The starting design was a nanobody set against thymidylate synthase from Chloroflexota, or possibly one domain of that protein.

Target sequence: MNALSNNIGAPDITAQSIITATPNQVSSTLGEEAAILDPEQGEYYGLDEVGALIWNTIQQPATVAAICAVVMAEYDVEPAECEADVIALVSELHNAGLVEVK

Starting nanobody: QVQLVESGGGSVQAGGSLRLSCAASGSIFSFLVVGWFRQAPGKEREGVAALLIRSGITYYANSVKGRFTVSLDNAKNTVYLQMNSLKPEDTALYYCAAIENTPMARMGEEDFDYWGQGTQVTVSA

Predicted structure:
């Protein structure tokens, strides 16, 4: 049992959190999808159209709120749902070591 | 539930070719990735090739690069694995597998949601 009920070392991600892709991976974008290679772990990641849009946006620092604005410009999604979905994806990317969260 | 069915396996002499097919019971575009895996006798199952369905981005294991090609035929809702210059070490049970559409997925064996039953490929010297 963990002495704490929360994930140790995981940041709280909010609409104001600043997300940036880490510099230690190689990625390619082809049309609407993207692929990421983490050469240190030898792991490959596939991203669908929404994932690729988010990934491209965070090649420069961006808040979750700014990412959501980009997504809502392209997709018909409610703001609260968009924020939840973006936070979920960014959390997965962070757990994979592909992004920094500030 | 979505089902994947492989076909096209068989026996061939070294240097020969085979084309495997992976047909999906639902739309192939419900997937992010379709991949091919193989398991040789006494060995761990290993990834062979993968295809991102919408973009056509492909990945190959180093052992098959240049010899194998993965492709999608939209009209037939089928992913193919073209295997050329086959070697005895390519002998294995070949599986088609898929990851359902999602914004992001790791493409390790454990990350694939759907699996076919496998089709045997035997390459004789």
């Amino acid at each position: 049992m963990n002495a704490l009920s929360n994930n140790i070392g995981a940041p709280d991600i909010t609409a104001q959190s600043i997300i940036t892709a880490t510099p230690n991976q190689v990625s390619s974008t082809l049309g609407e999808e993207a692929a990421i290679l983490d050469p240190e772990q030898g792991e490959y990641y596939g991203l669908d159209e929404v994932g690729a849009l988010i990934w491209n946006t965070i090649q420069q620092p961006a808040t979750v709120a700014a990412i959501c604005a980009v997504v809502m410009a392209e997709y018909d999604v409610e703001p609260a749902e968009c924020e939840a979905d973006v936070i979920a994806l960014v959390s997965e990317l962070h757990n994979a070591g592909l992004v920094e969260v500030k | 539930q979505v089902q994947l069915v492989e076909s096209g396996g068989g026996s061939v002499q070294a240097g020969g070719s085979l084309r495997l097919s992976c047909a999906a019971s639902g739309s192939i575009f419900s997937f992010l990735v379709v991949g091919w895996f193989r398991q040789a006798p006494g060995k761990e199952r290993e990834g062979v090739a993968a295809l991102l369905i919408r973009s056509g981005i492909t990945y190959y294991a180093n052992s098959v690069k240049g010899r194998f090609t993965v492709s999608l035929d939209n009209a037939k809702n089928t992913v193919y694995l073209q295997m050329n210059s086959l070697k005895p070490e390519d002998t294995a049970l070949y599986y088609c597998a898929a990851i359902e559409n999602t914004p992001m997925a790791r493409m390790g064996e454990e990350d694939f949601d759907y699996w076919g039953q496998g089709t045997q490929v035997t390459v004789s010297a």

Residues are numbered sequentially along each chain, without an antibody numbering scheme. Every structure and outcome here was predicted by computer, and none was measured at the bench.

The nanobody's CDR3 lay along a target strand, with P103, A105 and M107 making backbone hydrogen bonds to the target's D48, G46 and Y44. Its M104 reached between that strand and a helix, and its R106 formed a salt bridge with the target's E43. In CDR2, L52, R54 and S55 gathered around the target's E33, with R54 also pairing with the target's E49. L32 of CDR1 rested on the target's G46 and D48. Each mutant was compared with its parent, the best design up to that point.

Consider M104D with R106N, both in CDR3, which worsened predicted binding greatly. M104 had nestled among the target's Y45, L47, L89, E92 and L93, while R106 had paired with E43 and leaned on Y45. The mutant could not be placed reliably. Burying a carboxylate among leucines and losing a salt bridge could both be costly, but the two effects were not separated.

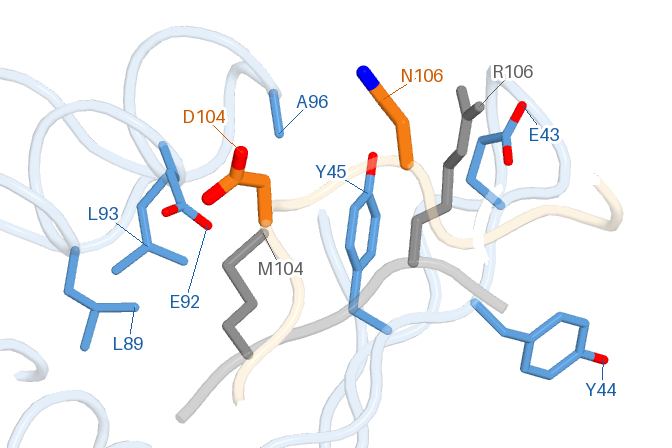
M104D and R106N laid onto the parent's pose near the target's E43, Y45, L89 and L93, with old side chains gray, new ones orange and target residues blue. Each close-up shows one of several predicted models, with close polar atoms joined by dashes; the text follows the consensus of the predictions, so the two can differ.

Carrying I57T in CDR2 and P103L in CDR3, the modelled complex appeared about as stable as the parent. The smaller, more polar threonine only grazed the target's L30, where isoleucine had made firm contact. L103 kept the backbone bond to the target's D48 and the contact with L89, and added V50, G51 and D85. A loss and a gain may have cancelled, and neither swap was kept.

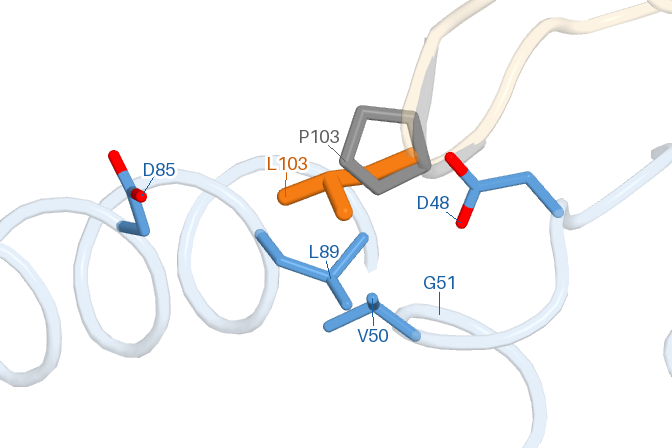
P103L beside the target's D48, V50, G51, D85 and L89.

What happened to predicted binding with Y59V in CDR2 and N101S in CDR3 was that it went up. Y59 had touched the target's A35 and Y44, whereas valine touched only Y44. N101 had brushed the target's D48, and serine found no lasting partner. The binder's P103 also slipped off L89. These losses did not explain the gain, and neither swap could be credited alone. This mutant became the parent.

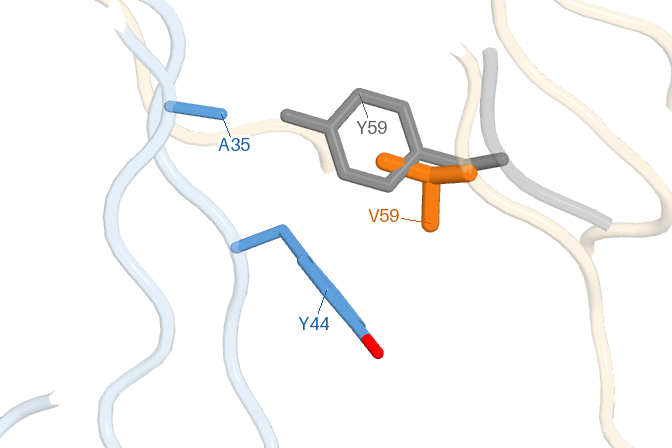
Y59V with the target's A35 and Y44.

Consider M104F, which improved predicted binding. Phenylalanine kept methionine's contacts with the target's Y45, L47, L89, E92 and L93 and extended to A96 and L98. A broad, rigid ring probably filled this mostly hydrophobic pocket better than a thin, flexible chain. Nearby, the binder's P103 settled against D48, while its R106 lost contact with E43. The swap was carried forward.

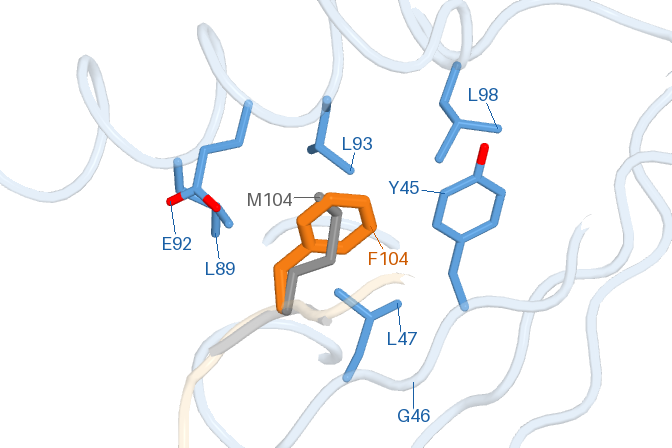
M104F among the target's Y45, L47, L89, E92, L93 and L98.

Carrying M107L in CDR3, the complex appeared as stable as the parent in the prediction. Like methionine, leucine made the backbone bond to the target's Y44 and lay against Y44 and Y45. One nonpolar side chain of similar size evidently stood in for another on these rings. The parent kept M107.

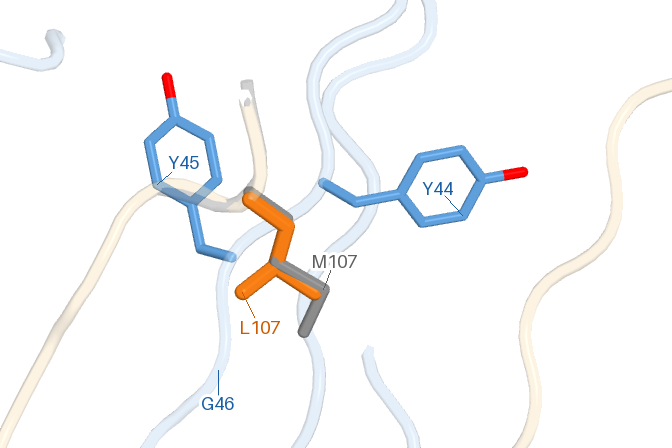
M107L next to the target's Y44, Y45 and G46.

With R54K in CDR2 and M107V in CDR3, predicted binding went down. Lysine preserved the salt bridge to the target's E49 and added contact with E33, and the binder's I57 picked up A35. Valine retained methionine's backbone bond and both tyrosine contacts. The contacts therefore offered no clear cause, and either the different charged group or the shorter, branched valine could have been responsible.

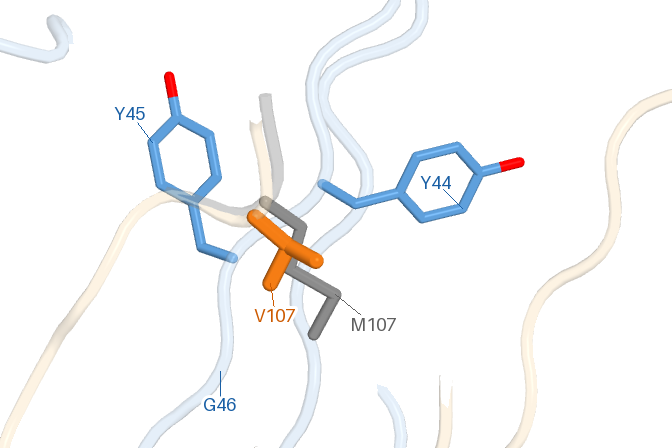
M107V next to the target's Y44, Y45 and G46.

Consider I57V, which weakened predicted binding. In this parent, I57 spanned the target's L30 and A34, but valine, one carbon shorter, reached only L30. The binder's R54 gained a hydrogen bond to E33 involving the backbone, yet this did not make up the difference. Hydrophobic reach probably mattered here. The earlier I57T had come with a second swap, in a parent whose I57 lacked the A34 contact.

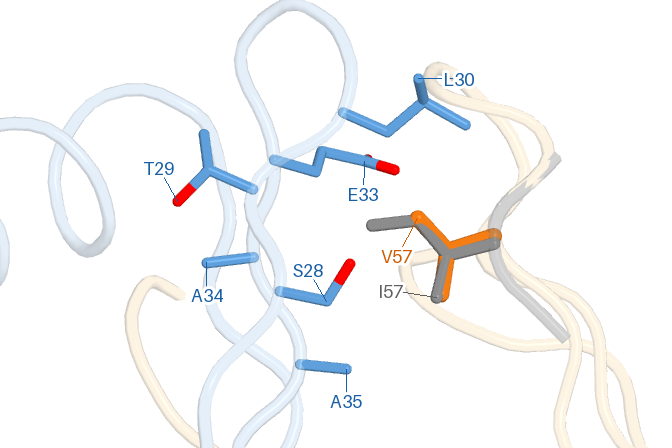
I57V near the target's T29, L30, E33 and A34.

Carrying M107I, the modelled complex appeared less stable than the parent. Isoleucine made the same backbone bond to the target's Y44 and touched the same two tyrosines, so the contacts did not account for the drop. Shape was a plausible cause: isoleucine and valine both branch at the beta carbon, next to the backbone, whereas methionine and the tolerated leucine do not.

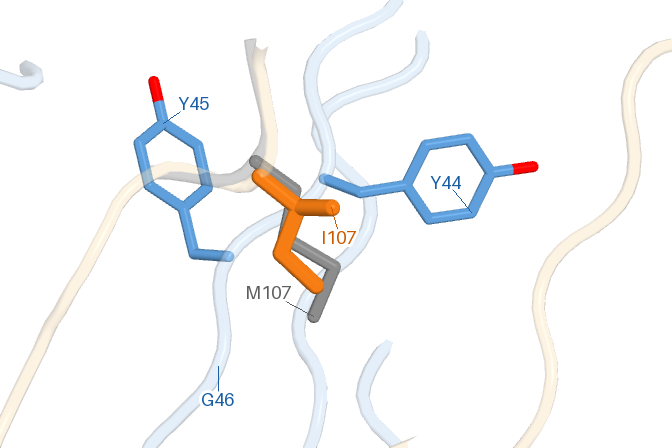
M107I next to the target's Y44, Y45 and G46.

What happened to predicted binding with F104T was that it fell sharply. Phenylalanine had filled the target's pocket from Y45 and L47 across to A96 and L98, and with threonine no dependable binding arrangement emerged. A short side chain with a hydroxyl presumably left much of that greasy space empty. As a lone swap, this showed how much the predicted interface relied on position 104.

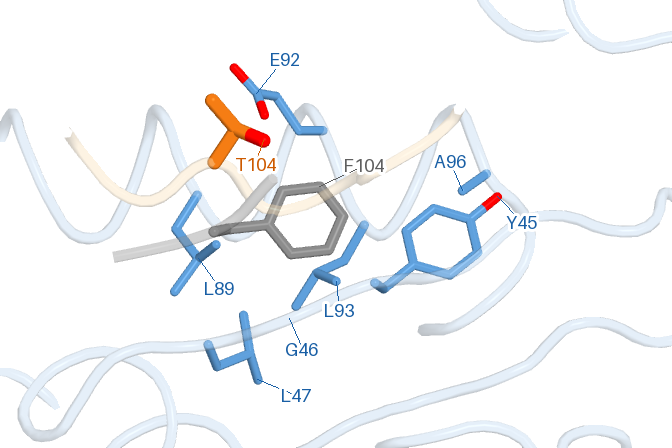
F104T with the target's Y45, L47, L89, E92, L93 and A96.

Consider L32V in CDR1 with T102V in CDR3, which lowered predicted binding greatly. L32 had covered the target's G46 and D48, while T102 had only skimmed D48. The mutant's position on the target was uncertain, so its contacts could not be read. Shortening the leucine may have uncovered the strand, though losing threonine's hydroxyl could also have disturbed CDR3.

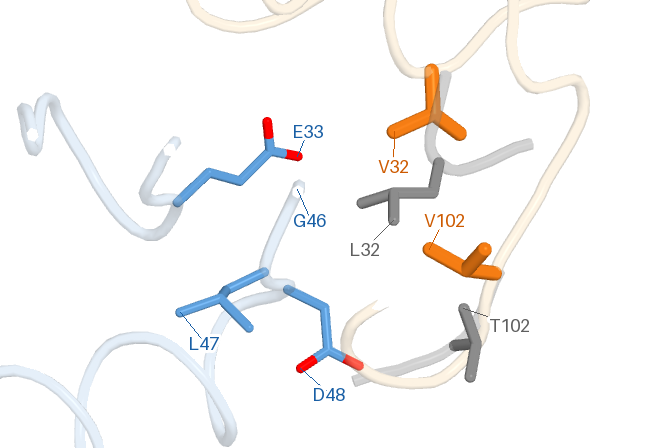
L32V and T102V near the target's E33, G46, L47 and D48.

Carrying G56T in CDR2, the complex was predicted to be about as stable as the parent. Glycine had made only glancing contact with the target's L30, and threonine made no consistent contact at all. This position seemed to lie at the rim, where a small side chain could be added with little effect. The parent was unchanged.

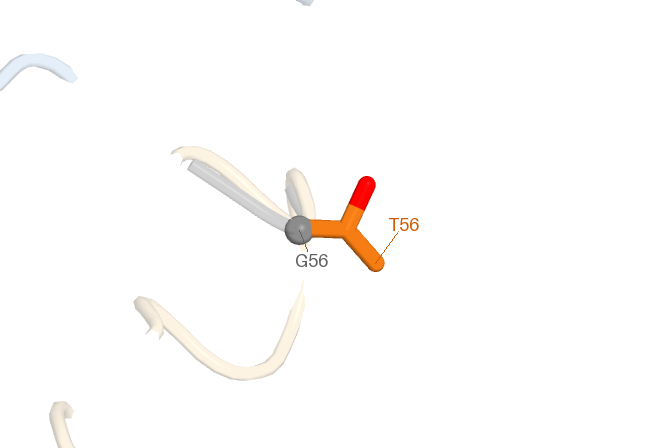
G56T, with no target residue close enough to be drawn.

With L32G and I57V together, predicted binding dropped steeply. The parent's L32 had rested on the target's G46 and D48, and its I57 on L30 and A34, but the mutant could not be positioned with any assurance. I57V alone had done less harm, which implicated the removal of the leucine side chain, perhaps compounded by the valine.

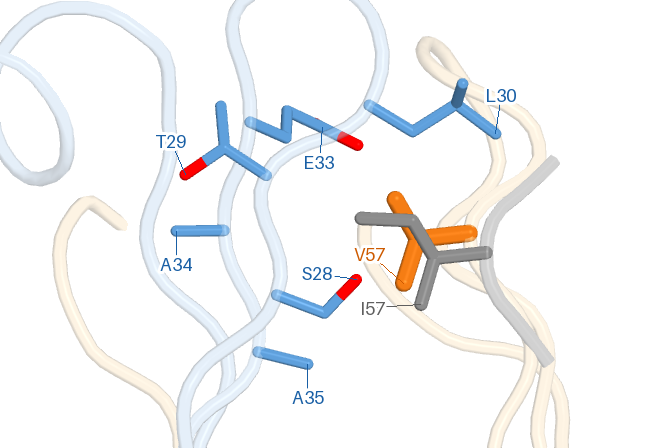
I57V in the mutant also carrying L32G, near the target's T29, L30, E33 and A34.

Consider L52Q in CDR2, which worsened predicted binding. Leucine had pressed against the target's E33, whereas glutamine hydrogen-bonded to E33 and to the backbone of A34. Elsewhere, the binder's I57 gained A35, but its R54 lost the salt bridge to E49 and its M107 lost Y45. An amide gives up bonds to water on entering an interface, so the new bonds may have earned too little to offset these losses.

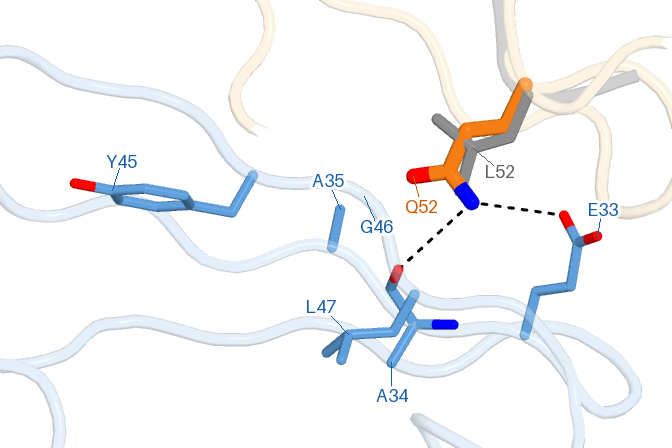
L52Q near the target's E33, A34 and A35.

Carrying A105M in CDR3, the modelled complex appeared far less stable than the parent. Alanine had made a backbone hydrogen bond to the target's G46, in the middle of the paired stretch, and with methionine no trustworthy arrangement was found. Backbone pairing holds two chains close together, so there was probably little room for a long side chain.

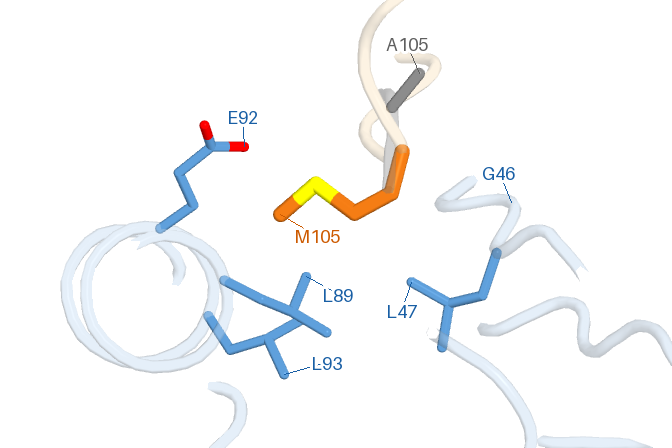
A105M with the target's G46, L47, L89, E92 and L93.

What happened to predicted binding with A105L was that it, too, fell a long way. In place of alanine's close pairing with the target's G46, there was again no reliable placement. A flexible side chain and a branched one had now fared alike, which suggested that bulk itself was the obstacle.

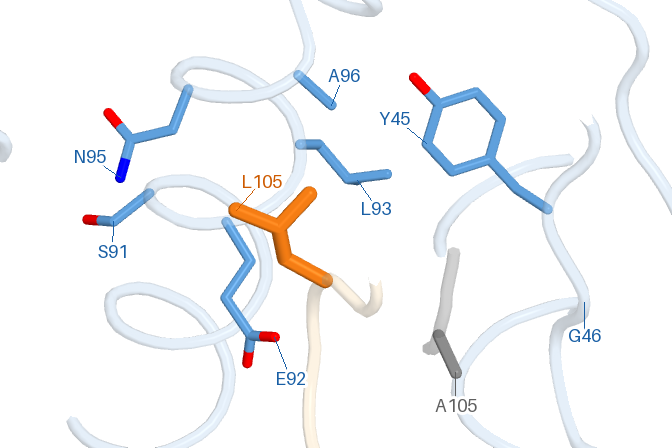
A105L laid onto the parent's pose, near the target's Y45, G46, E92, L93 and A96.

Consider F104Q with R106W, which greatly reduced predicted binding. F104 had occupied the target's hydrophobic pocket and R106 had lain against Y45, but how the mutant would sit was unclear. A polar glutamine in the pocket fitted the pattern seen with threonine and aspartate. Tryptophan's share could not be judged, since position 106 had only been changed together with 104.

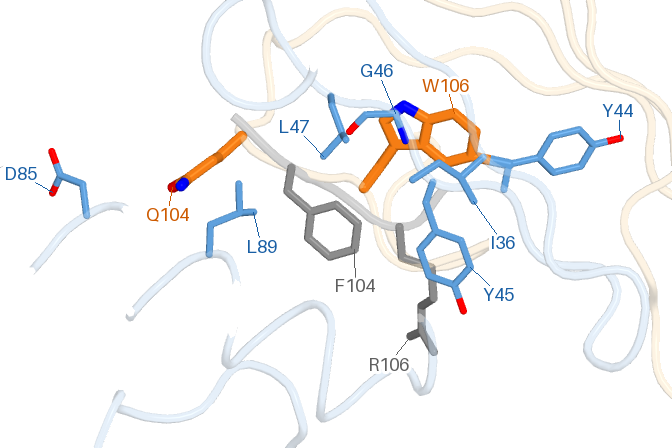
F104Q and R106W near the target's Y44, Y45, L47, D85 and L89.

Carrying I53W in CDR2, the complex appeared more stable than the parent in the prediction. Isoleucine and tryptophan both merely brushed the target's E33, and the binder's P103 lost its packing against D48 while keeping the backbone bond. The contacts did not explain the gain, although the large ring might have steadied the nanobody's own loops. The swap was kept.

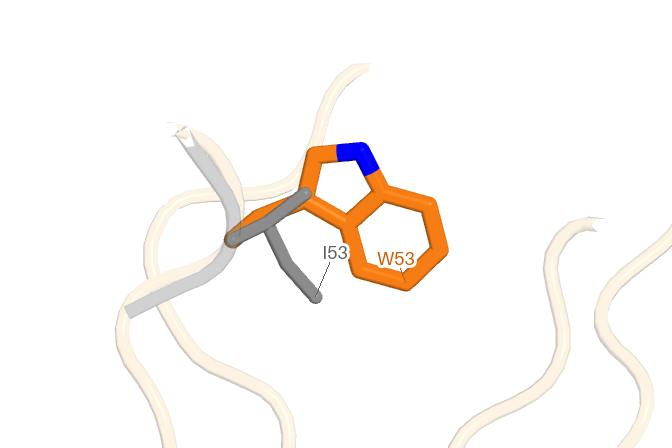
I53W, with no target residue near enough to be drawn.

That mutant was the best design overall, differing from the start by I53W, Y59V, N101S and M104F. It was predicted to bind far better than the starting nanobody, with a confidently modelled interface in which R106 again paired with the target's E43.

Final nanobody: QVQLVESGGGSVQAGGSLRLSCAASGSIFSFLVVGWFRQAPGKEREGVAALLWRSGITVYANSVKGRFTVSLDNAKNTVYLQMNSLKPEDTALYYCAAIESTPFARMGEEDFDYWGQGTQVTVSA

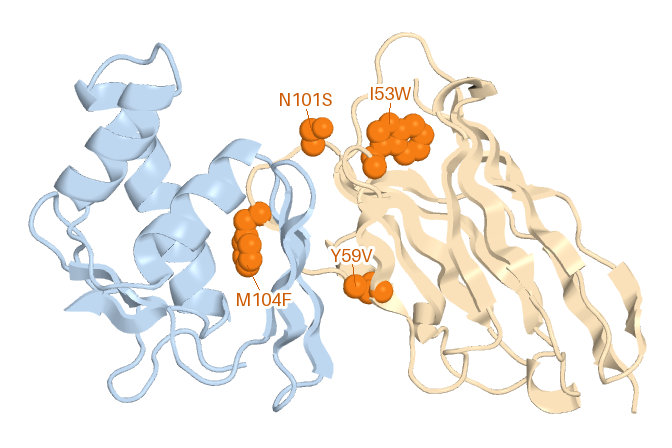
The final complex, with the target pale blue, the binder pale orange and the side chains that differ from the start as orange spheres.

Taken together, the predictions favored a CDR3 whose backbone at 103, 105 and 107 paired with the target's D48, G46 and Y44. Along that stretch, they favored a large hydrophobic residue at 104, with phenylalanine the best tried, for the pocket lined by the target's Y45, L47, L89, L93, A96 and L98. Position 105 did best as a small alanine, and 107 as methionine or leucine against the target's tyrosines.

Around this core, the favored binder kept L32 over the target's G46 and D48, L52 against E33, and I57 across L30 and A34. Its S55 hydrogen-bonded to the target's E33, and its arginines at 54 and 106 met E49 and E43, although none of these three was tested alone. W53 and the V59 and S101 pair were favored for reasons the contacts left open. The predictions argued against small or polar residues at 104, bulk at 105, beta-branching at 107, glutamine at 52, and shortening the side chain at 57 or, probably, at 32.